Designing a nanobody against a bacterial addiction module toxin

The target is an addiction module toxin, the toxic partner in a bacterial toxin–antitoxin pair. Its site is mostly helical, with some strand and loop residues, and mixes hydrophobic side chains with polar and charged ones.

Target sequence: MLTIKYTKQFKKSLKKMTRQGKDLNKLFEIVSLLKSKHAIPKKNRDHALQGRYRGTIGVRELHIEPDWLLVYQIIDDELVLILVDTGSHSDLF

Starting nanobody: QLQLVESGGGLVQAGGSMRLSCAASRNTDDLAMGWHRQAPGKQRELVAKIFLVVEEYADSVKGRFTISRDNTKNTVYLQMNSLKVEDTAVYYCAAWVNPSEVDYWGQGTQVTVSS

Computed backbone of the complex, before any changes:
């Protein structure tokens, strides 16, 4: 069971997604799976990002919806799940 | 299993303030947490809900009540300001493991607002 942490940018971006009417229950389900290290469904296309994301290596991305992404990192030796950012492809890349 | 224990209820005059606390028996940072209330003869209604940093409120309490959480203490709070007689109810702490329905309830704490 991982400890959840999130960045200031994630907080800001999540509030933006909520104002746009995004269904937070979908995020709830995904975060629950990540925290318990359960497999992510194939439909969510979870994968490692190549190279650096905003200066950090080892970052992963999945699709909550086709154009609603979650960028996250797991620090295995500290048992931490970091919610890095969320938003559309254009918001994040 | 998760146990939820409310505290902080009691008697308060209209216009006053009160803070409820809900202590959880273990870490709940991946859960939605919240408060419901039930007045005599009425159905239990959602008051406030928090998931991560996102807060939701019933229309009847917006601007008066604030939900917050301290994950280092496994505790959720409900700050109630500008209390009205119609806020009189038993307040229940709630936890959602899944988004569809409440999975765990506390025992409830009575809040009575006198005019």
């Amino acid at each position: 069971m991982l400890t959840i942490k999130y960045t200031k940018q994630f907080k800001k971006s999540l509030k933006k997604m909520t104002r746009q009417g995004k269904d937070l229950n979908k995020l709830f389900e995904i975060v629950s799976l990540l925290k318990s290290k359960h497999a992510i469904p194939k439909k969510n296309r979870d994968h490692a990002l190549q190279g650096r994301y905003r200066g950090t290596i080892g970052v992963r991305e999945l699709h909550i919806e086709p154009d609603w992404l979650l960028v996250y990192q797991i620090i295995d030796d500290e048992l931490v799940l970091i919610l890095v950012d969320t938003g559309s492809h254009s918001d994040l890349f | 299993q998760l146990q939820l224990v409310e505290s902080g209820g009691g008697l308060v005059q209209a216009g006053g303030s009160m803070r409820l606390s809900c202590a959880a028996s273990r870490n709940t940072d991946d859960l939605a947490m919240g408060w419901h209330r039930q007045a005599p003869g009425k159905q239990r209604e959602l008051v406030a809900k928090i998931f991560l940093v996102v807060e939701e409120y019933a229309d009847s309490v917006k601007g008066r009540f604030t939900i917050s959480r301290d994950n280092t203490k496994n505790t959720v709070y409900l700050q109630m300001n500008s209390l009205k007689v119609e806020d009189t109810a038993v307040y229940y702490c709630a936890a959602w493991v899944n988004p569809s329905e409440v999975d765990y309830w506390g025992q409830g704490t009575q809040v009575t607002v006198s005019s």

Residues are numbered sequentially along each chain, not by an antibody scheme. All structures and changes in binding described here are computed predictions rather than measurements.

At the start, the binder's CDR1 loop forms salt bridges from Asp29 and Asp30 to target Lys35. CDR2 lays hydrophobic side chains across target residues including Tyr6, Leu14 and Phe28, while CDR3 meets target Asn25, Phe28 and Glu29. Each round makes swaps in the parent, meaning the best binder so far, and is judged against it.

Problem: What follows from leucine in place of Ala32 in CDR1 and alanine in place of Glu55 in CDR2?

Solution: The design ranks far better and becomes the parent. Leu32 meets target Phe28 as alanine did, perhaps covering the ring more fully. Ala55 grazes target Leu24, whereas glutamate had no lasting contact. Binder Lys49 gains a hydrogen bond to target Asn25, and binder Phe51 reaches target Val31. Neither swap can be credited alone.

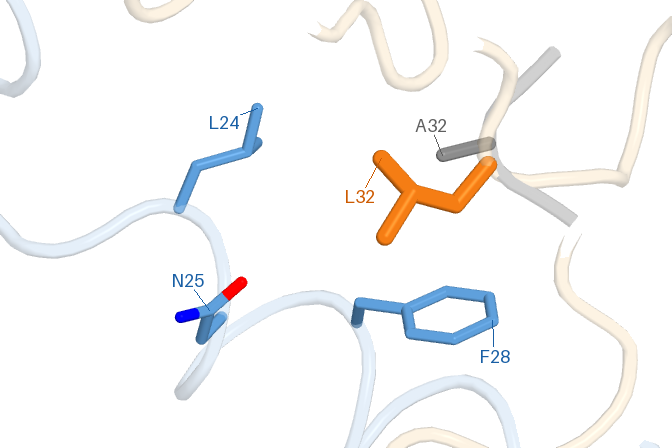
Leucine in place of Ala32 near target Leu24, Asn25 and Phe28, with the old side chain gray, the new one orange and target residues blue. These views use one predicted model apiece and draw its polar contacts as dashes; the text goes by what most predictions agree on, which may be fewer bonds.

Problem: How does the binder fare with isoleucine in place of both Leu32 in CDR1 and Leu52 in CDR2?

Solution: It ranks far worse. Ile32 still meets target Phe28, and Ile52 keeps target Tyr6 and Phe10 while adding Leu14. However, binder Val53 and Val54 lose contacts, and binder Glu56 loses its hydrogen bond to the backbone of target Leu24. Isoleucine branches closer to the main chain, which may shift the loops.

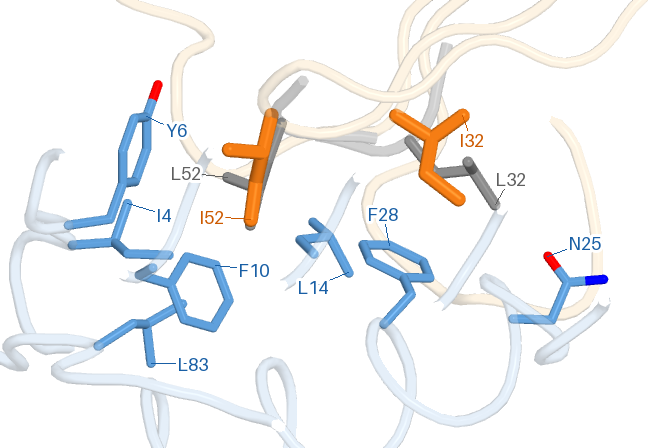
Isoleucine in place of Leu32 and Leu52, with target Tyr6, Phe10, Leu14 and Phe28.

Problem: What about methionine in place of Val54 in CDR2, with phenylalanine in place of Pro99 in CDR3?

Solution: The pair is predicted to destabilize the complex greatly. In the parent, Val54 rests against target Leu14, Lys15, Thr18 and Leu24, and Pro99 against target Phe28 and Glu29. The variant cannot be placed reliably, so crowding by the larger side chains is only a guess.

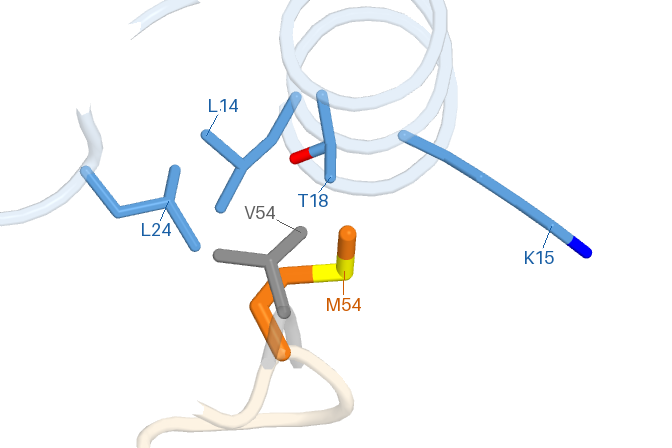
Methionine in place of Val54, with target Leu14, Lys15, Thr18 and Leu24.

Problem: What happens with lysine in place of Leu52 in CDR2 and alanine in place of Pro99 in CDR3?

Solution: This variant ranks worse. Lys52 touches target Ile4 and Tyr6 but gives up Phe10, and its binder neighbours Phe51 and Val54 lose target Leu24. Ala99 keeps proline's contacts, suggesting that the trouble is a charge on a hydrophobic patch.

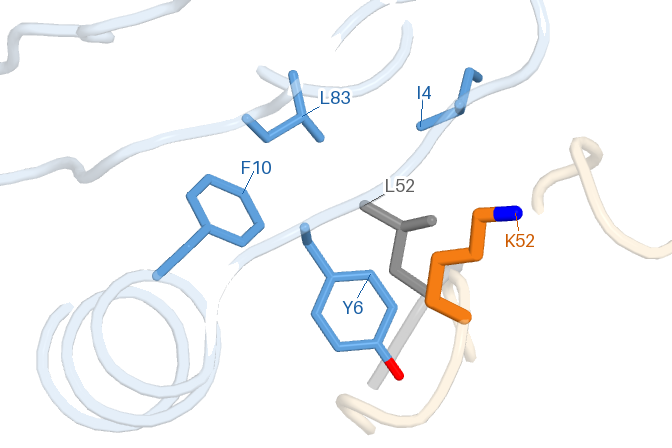
Lysine in place of Leu52, with target Ile4, Tyr6, Phe10 and Leu83.

Problem: Where does a design rank with asparagine in place of Leu32 in CDR1 and valine in place of Glu56 in CDR2?

Solution: It ranks far worse, with no dependable bound arrangement. Asparagine offers target Phe28 less nonpolar surface than leucine, and valine's side chain cannot make glutamate's hydrogen bond to the backbone of target Leu24. Either loss could matter.

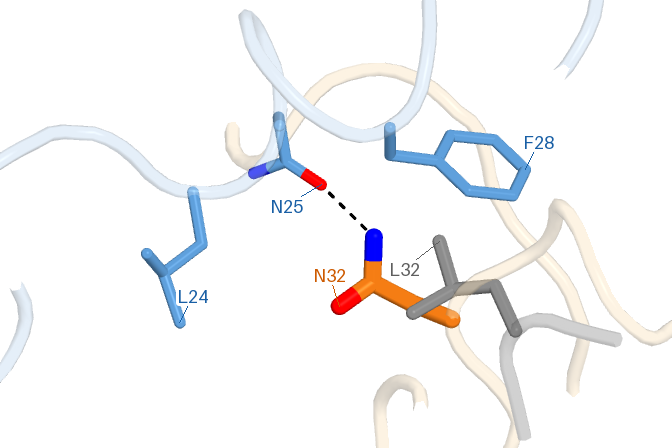
Asparagine in place of Leu32, with target Leu24, Asn25 and Phe28.

Problem: What is the effect of isoleucine in place of Leu32, together with phenylalanine in place of Ile50 in CDR2?

Solution: These swaps are predicted to diminish binding sharply. Ile32 stays on target Phe28, but Phe50 lacks even the light touch that Ile50 had on target Leu24. The hydrogen bond from binder Glu56 disappears, as in the earlier round with Ile32.

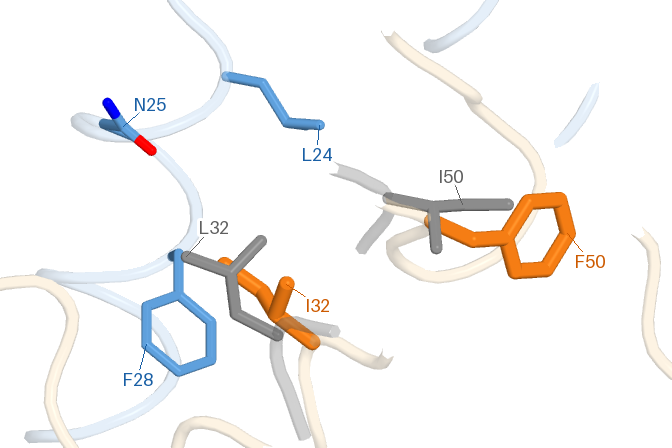
Isoleucine in place of Leu32 and phenylalanine in place of Ile50, with target Leu24, Asn25 and Phe28.

Problem: What comes of glycine in place of Val54 in CDR2 and alanine in place of Pro99 in CDR3?

Solution: The pair is predicted to stabilize the complex, and both swaps carry forward. Gly54 only skims the target surface that valine pressed against. Ala99 keeps target Glu29 and makes a backbone hydrogen bond to target Asn25, while binder Lys49 gains a salt bridge to target Asp23. Smaller, more flexible residues may let the loops settle, and alanine has a backbone NH that proline lacks.

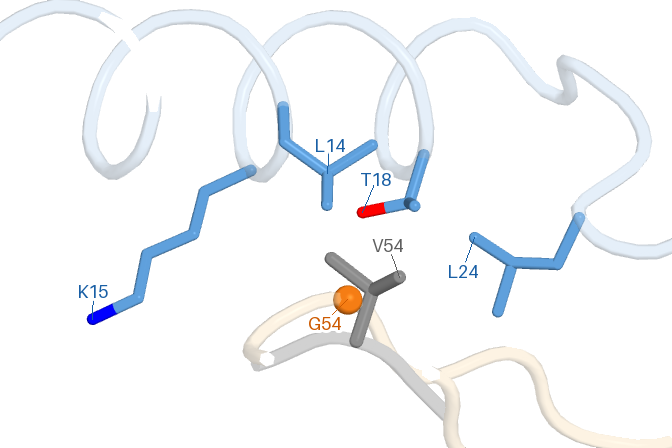
Glycine in place of Val54, with target Leu14, Lys15, Thr18 and Leu24.

Problem: How does the new parent respond to lysine in place of both Glu56 in CDR2 and Val97 in CDR3?

Solution: The variant ranks far worse, and its position on the target is uncertain. Glu56 lies near the like-charged target Asp23, so a positive charge might seem attractive, but lysine cannot accept the hydrogen bond from the target backbone. Val97 only brushes target Phe28, though a charge there may also cost something.

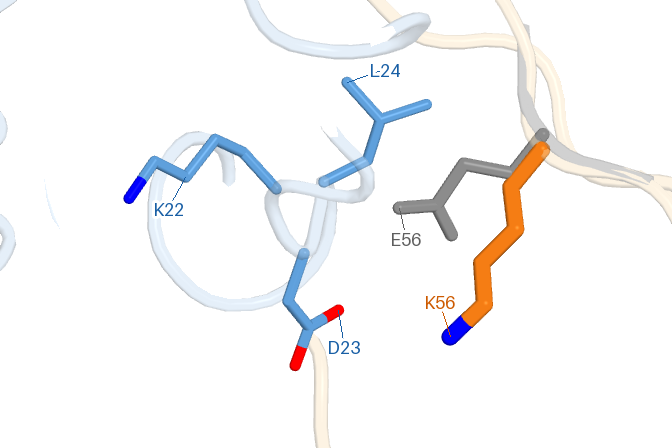
Lysine in place of Glu56, overlaid on the parent's pose, with target Lys22, Asp23 and Leu24.

Problem: What results from tryptophan in place of Phe51 in CDR2 and glutamine in place of Ala99 in CDR3?

Solution: A large drop in binding is predicted, and no trustworthy complex emerges. Phe51 nestles among target Leu24, Leu27, Phe28 and Val31, where a double ring may not fit. Glutamine also adds bulk near target Asn25 and Glu29.

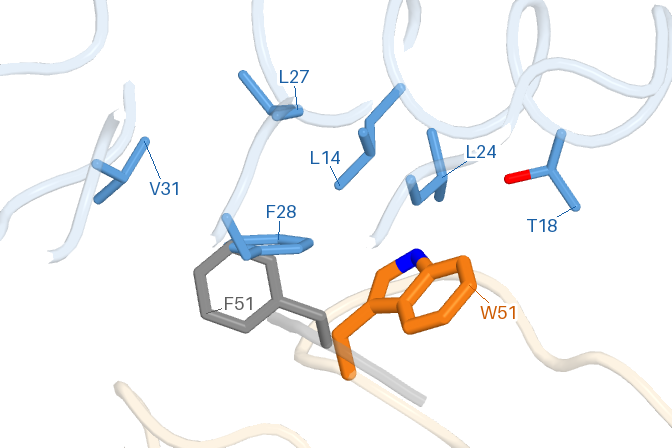
Tryptophan in place of Phe51, with target Leu24, Leu27, Phe28 and Val31.

Problem: Within CDR3, what do glutamine in place of Trp96 and proline in place of Asp103 do?

Solution: They are predicted to boost binding, and this design becomes the parent. Trp96 had only glancing contact with target Asn25 and Phe28, whereas Gln96 sits against the Phe28 ring. Position 103 has no steady partner before or after, so any effect is presumably indirect, perhaps through loop shape. The backbone hydrogen bond of binder Ala99 moves from target Asn25 to Ser32.

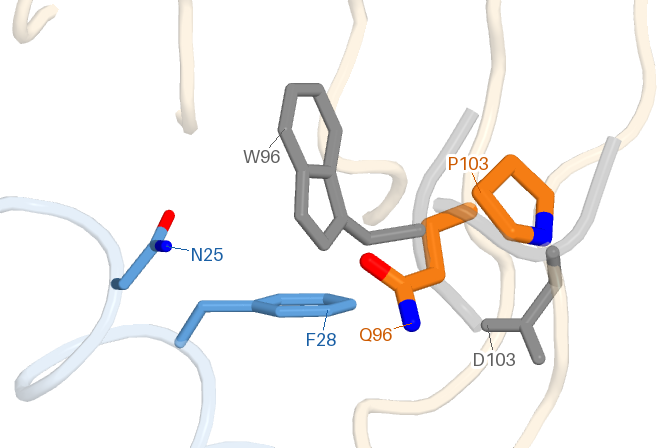
Glutamine in place of Trp96 and proline in place of Asp103, with target Asn25 and Phe28.

Problem: What about isoleucine in place of both Thr28 in CDR1 and Val97 in CDR3?

Solution: The ranking is essentially unchanged, so the parent stays. Binder position 28 has no lasting contact with either side chain. Ile97 gains a backbone hydrogen bond to target Lys35, without evident benefit.

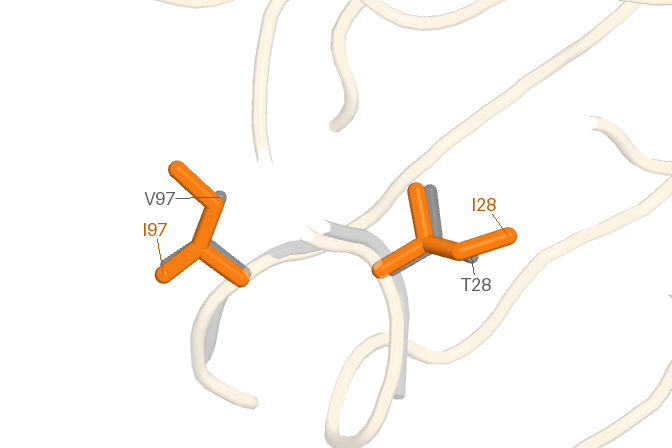
Isoleucine in place of Thr28 and Val97, with no target residue near enough to draw.

Problem: Within CDR2, how do tyrosine in place of Phe51 and histidine in place of Glu56 fare?

Solution: They are predicted to destabilize the complex severely, leaving its geometry unresolved. Tyrosine would bring a hydroxyl into the hydrophobic patch around target Leu27 and Val31. Histidine may fail to reproduce glutamate's bond to the backbone of target Leu24.

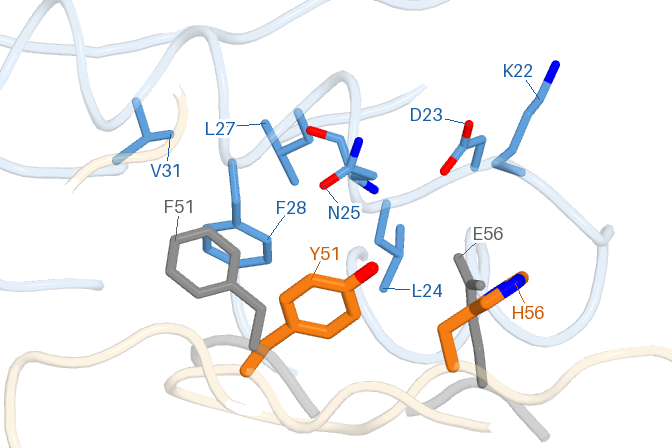
Tyrosine in place of Phe51 and histidine in place of Glu56, with target Asp23, Leu24, Leu27 and Phe28.

Problem: What happens in the same loop with leucine in place of Ile50 and isoleucine in place of Glu56?

Solution: The design ranks far worse and cannot be positioned with confidence. Ile50 has no regular target contact in the parent, so the likelier cause is removing the Glu56 hydrogen bond to target Leu24. An effect of Leu50 on the binder's own structure remains possible.

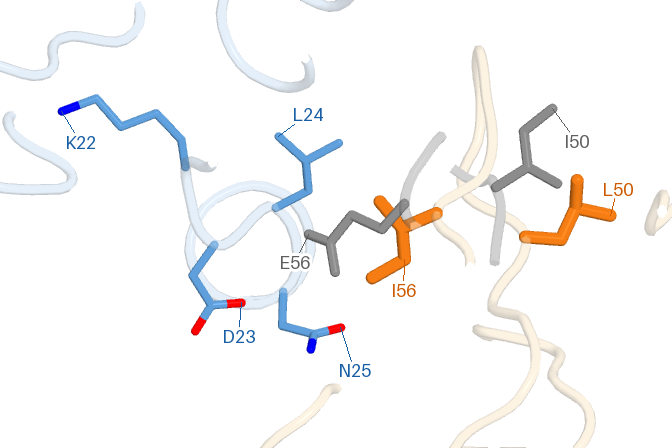
Leucine in place of Ile50 and isoleucine in place of Glu56, with target Asp23, Leu24 and Asn25.

Problem: What follows from threonine in place of Leu52 in CDR2 and tyrosine in place of Gln96 in CDR3?

Solution: Binding is predicted to diminish greatly, with no reliable structure to inspect. Threonine is shorter and more polar than leucine and probably covers target Tyr6 and Phe10 poorly. Tyrosine also returns a large ring to the position beside target Phe28.

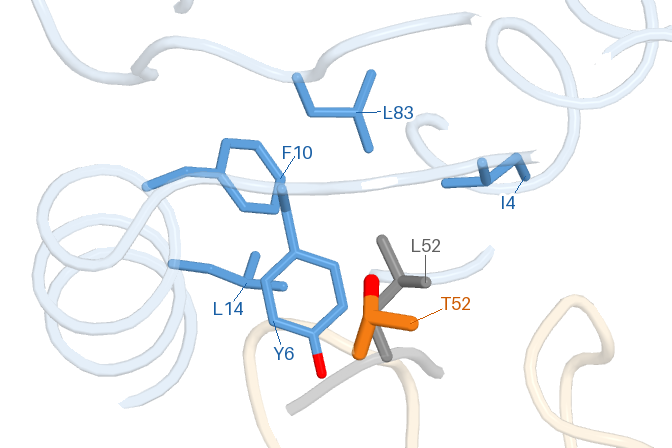
Threonine in place of Leu52, overlaid on the parent's pose, with target Tyr6, Phe10 and Leu14.

Problem: How does isoleucine in place of Leu32 combine with arginine in place of Ala55 in CDR2?

Solution: The combination ranks far worse. Ile32 keeps target Phe28, and Arg55 grazes target Thr18 and Leu24 just as alanine did. Binder Ala99 loses its hydrogen bond to target Ser32, but the contacts hardly explain so large a fall.

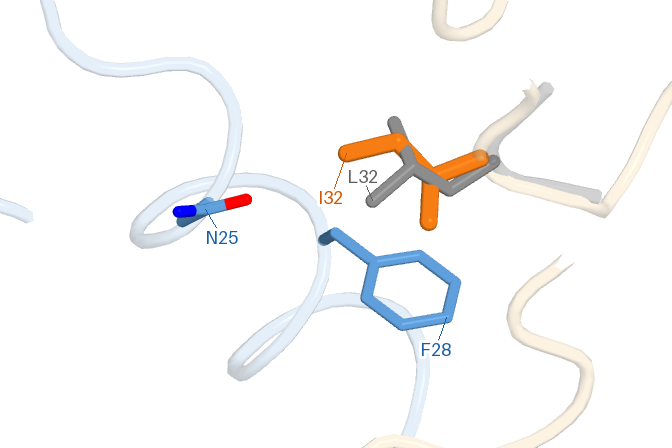
Isoleucine in place of Leu32, with target Asn25 and Phe28.

Problem: What do aspartate in place of Val53 and tyrosine in place of Gly54 do in CDR2?

Solution: The variant ranks worse. Val53 lay against target Tyr6, Lys11, Leu14 and Lys15, whereas Asp53 offers only a hydrogen bond to Tyr6. Tyr54 bonds to the backbone of target Lys11 and covers Leu14, Lys15 and Thr18. These gains may not repay the loss of valine's packing.

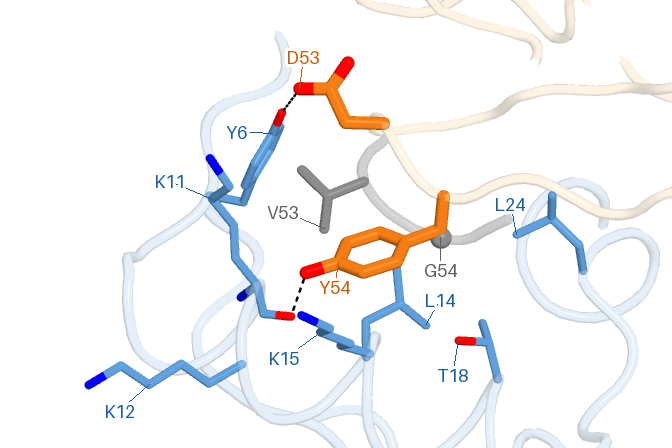
Aspartate in place of Val53 and tyrosine in place of Gly54, with target Tyr6, Lys11, Leu14 and Lys15.

Problem: What is the effect of tryptophan in place of Gly54 in CDR2 and valine in place of Ala99 in CDR3?

Solution: The swaps are predicted to destabilize the complex. Unlike glycine, Trp54 spreads over a broad target surface, including Leu14, Met17, Leu24 and Trp68. Val99 retains alanine's contacts and also presses on target Ser32. The added contacts do not explain the decline, though loop strain might.

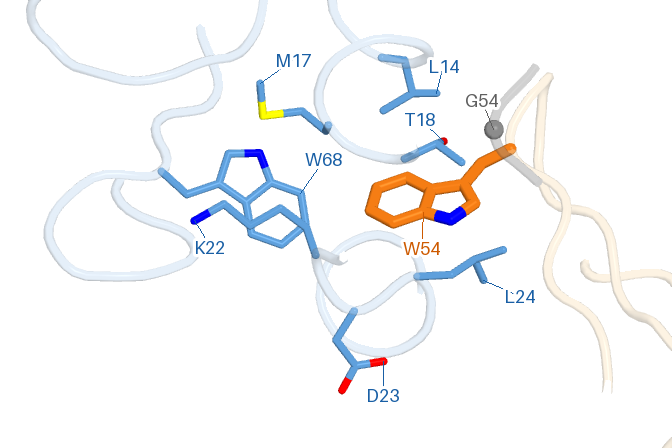
Tryptophan in place of Gly54, with target Leu14, Met17, Leu24 and Trp68.

Problem: What comes of isoleucine in place of Leu32 in CDR1 and arginine in place of Gly54 in CDR2?

Solution: This design ranks far worse and finds no convincing placement. Arginine would put bulk and charge beside target Leu14 and Leu24. Yet Ile32, at the position facing target Phe28, accompanies a large fall in every round that includes it, so arginine's share is unknown.

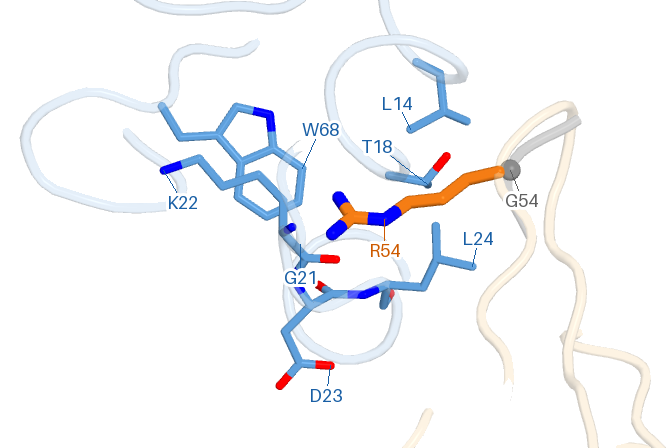
Arginine in place of Gly54, overlaid on the parent's pose, with target Leu14, Thr18 and Leu24.

The best design overall comes from the tenth round and carries Leu32, Gly54, Ala55, Gln96, Ala99 and Pro103. It ranks far better than the start, and its interface is predicted with confidence.

Final sequence: QLQLVESGGGLVQAGGSMRLSCAASRNTDDLLMGWHRQAPGKQRELVAKIFLVGAEYADSVKGRFTISRDNTKNTVYLQMNSLKVEDTAVYYCAAQVNASEVPYWGQGTQVTVSS

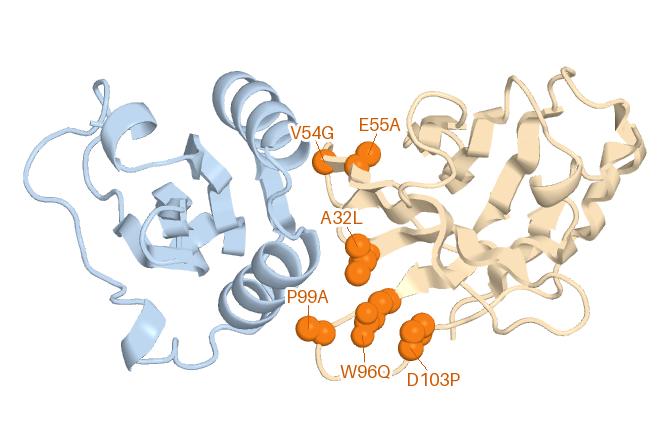
The whole final complex, with the target pale blue, the binder pale orange and side chains that differ from the start as orange spheres.

Against this target, the predictions favor a hydrophobic centre of closely fitted side chains. Binder Leu32 covers target Phe28, binder Phe51 sits among target Leu24, Leu27, Phe28 and Val31, and binder Leu52 and Val53 together cover target Tyr6, Phe10 and Leu14. Polar links surround it: binder Asp30 to target Lys35, binder Lys49 to target Asn25, and binder Glu56 to the backbone of target Leu24, despite the like charge nearby. The favored binder also has small residues at 54 and 99, and glutamine at 96.

Because the swaps come in pairs, lessons about single positions are inferences. The predictions argue against giving the binder isoleucine or asparagine at 32, a larger ring at 51, polar or charged residues at 52 and 53, or bulk at 54, and against replacing Glu56. Extra contacts alone do not ensure better predicted binding.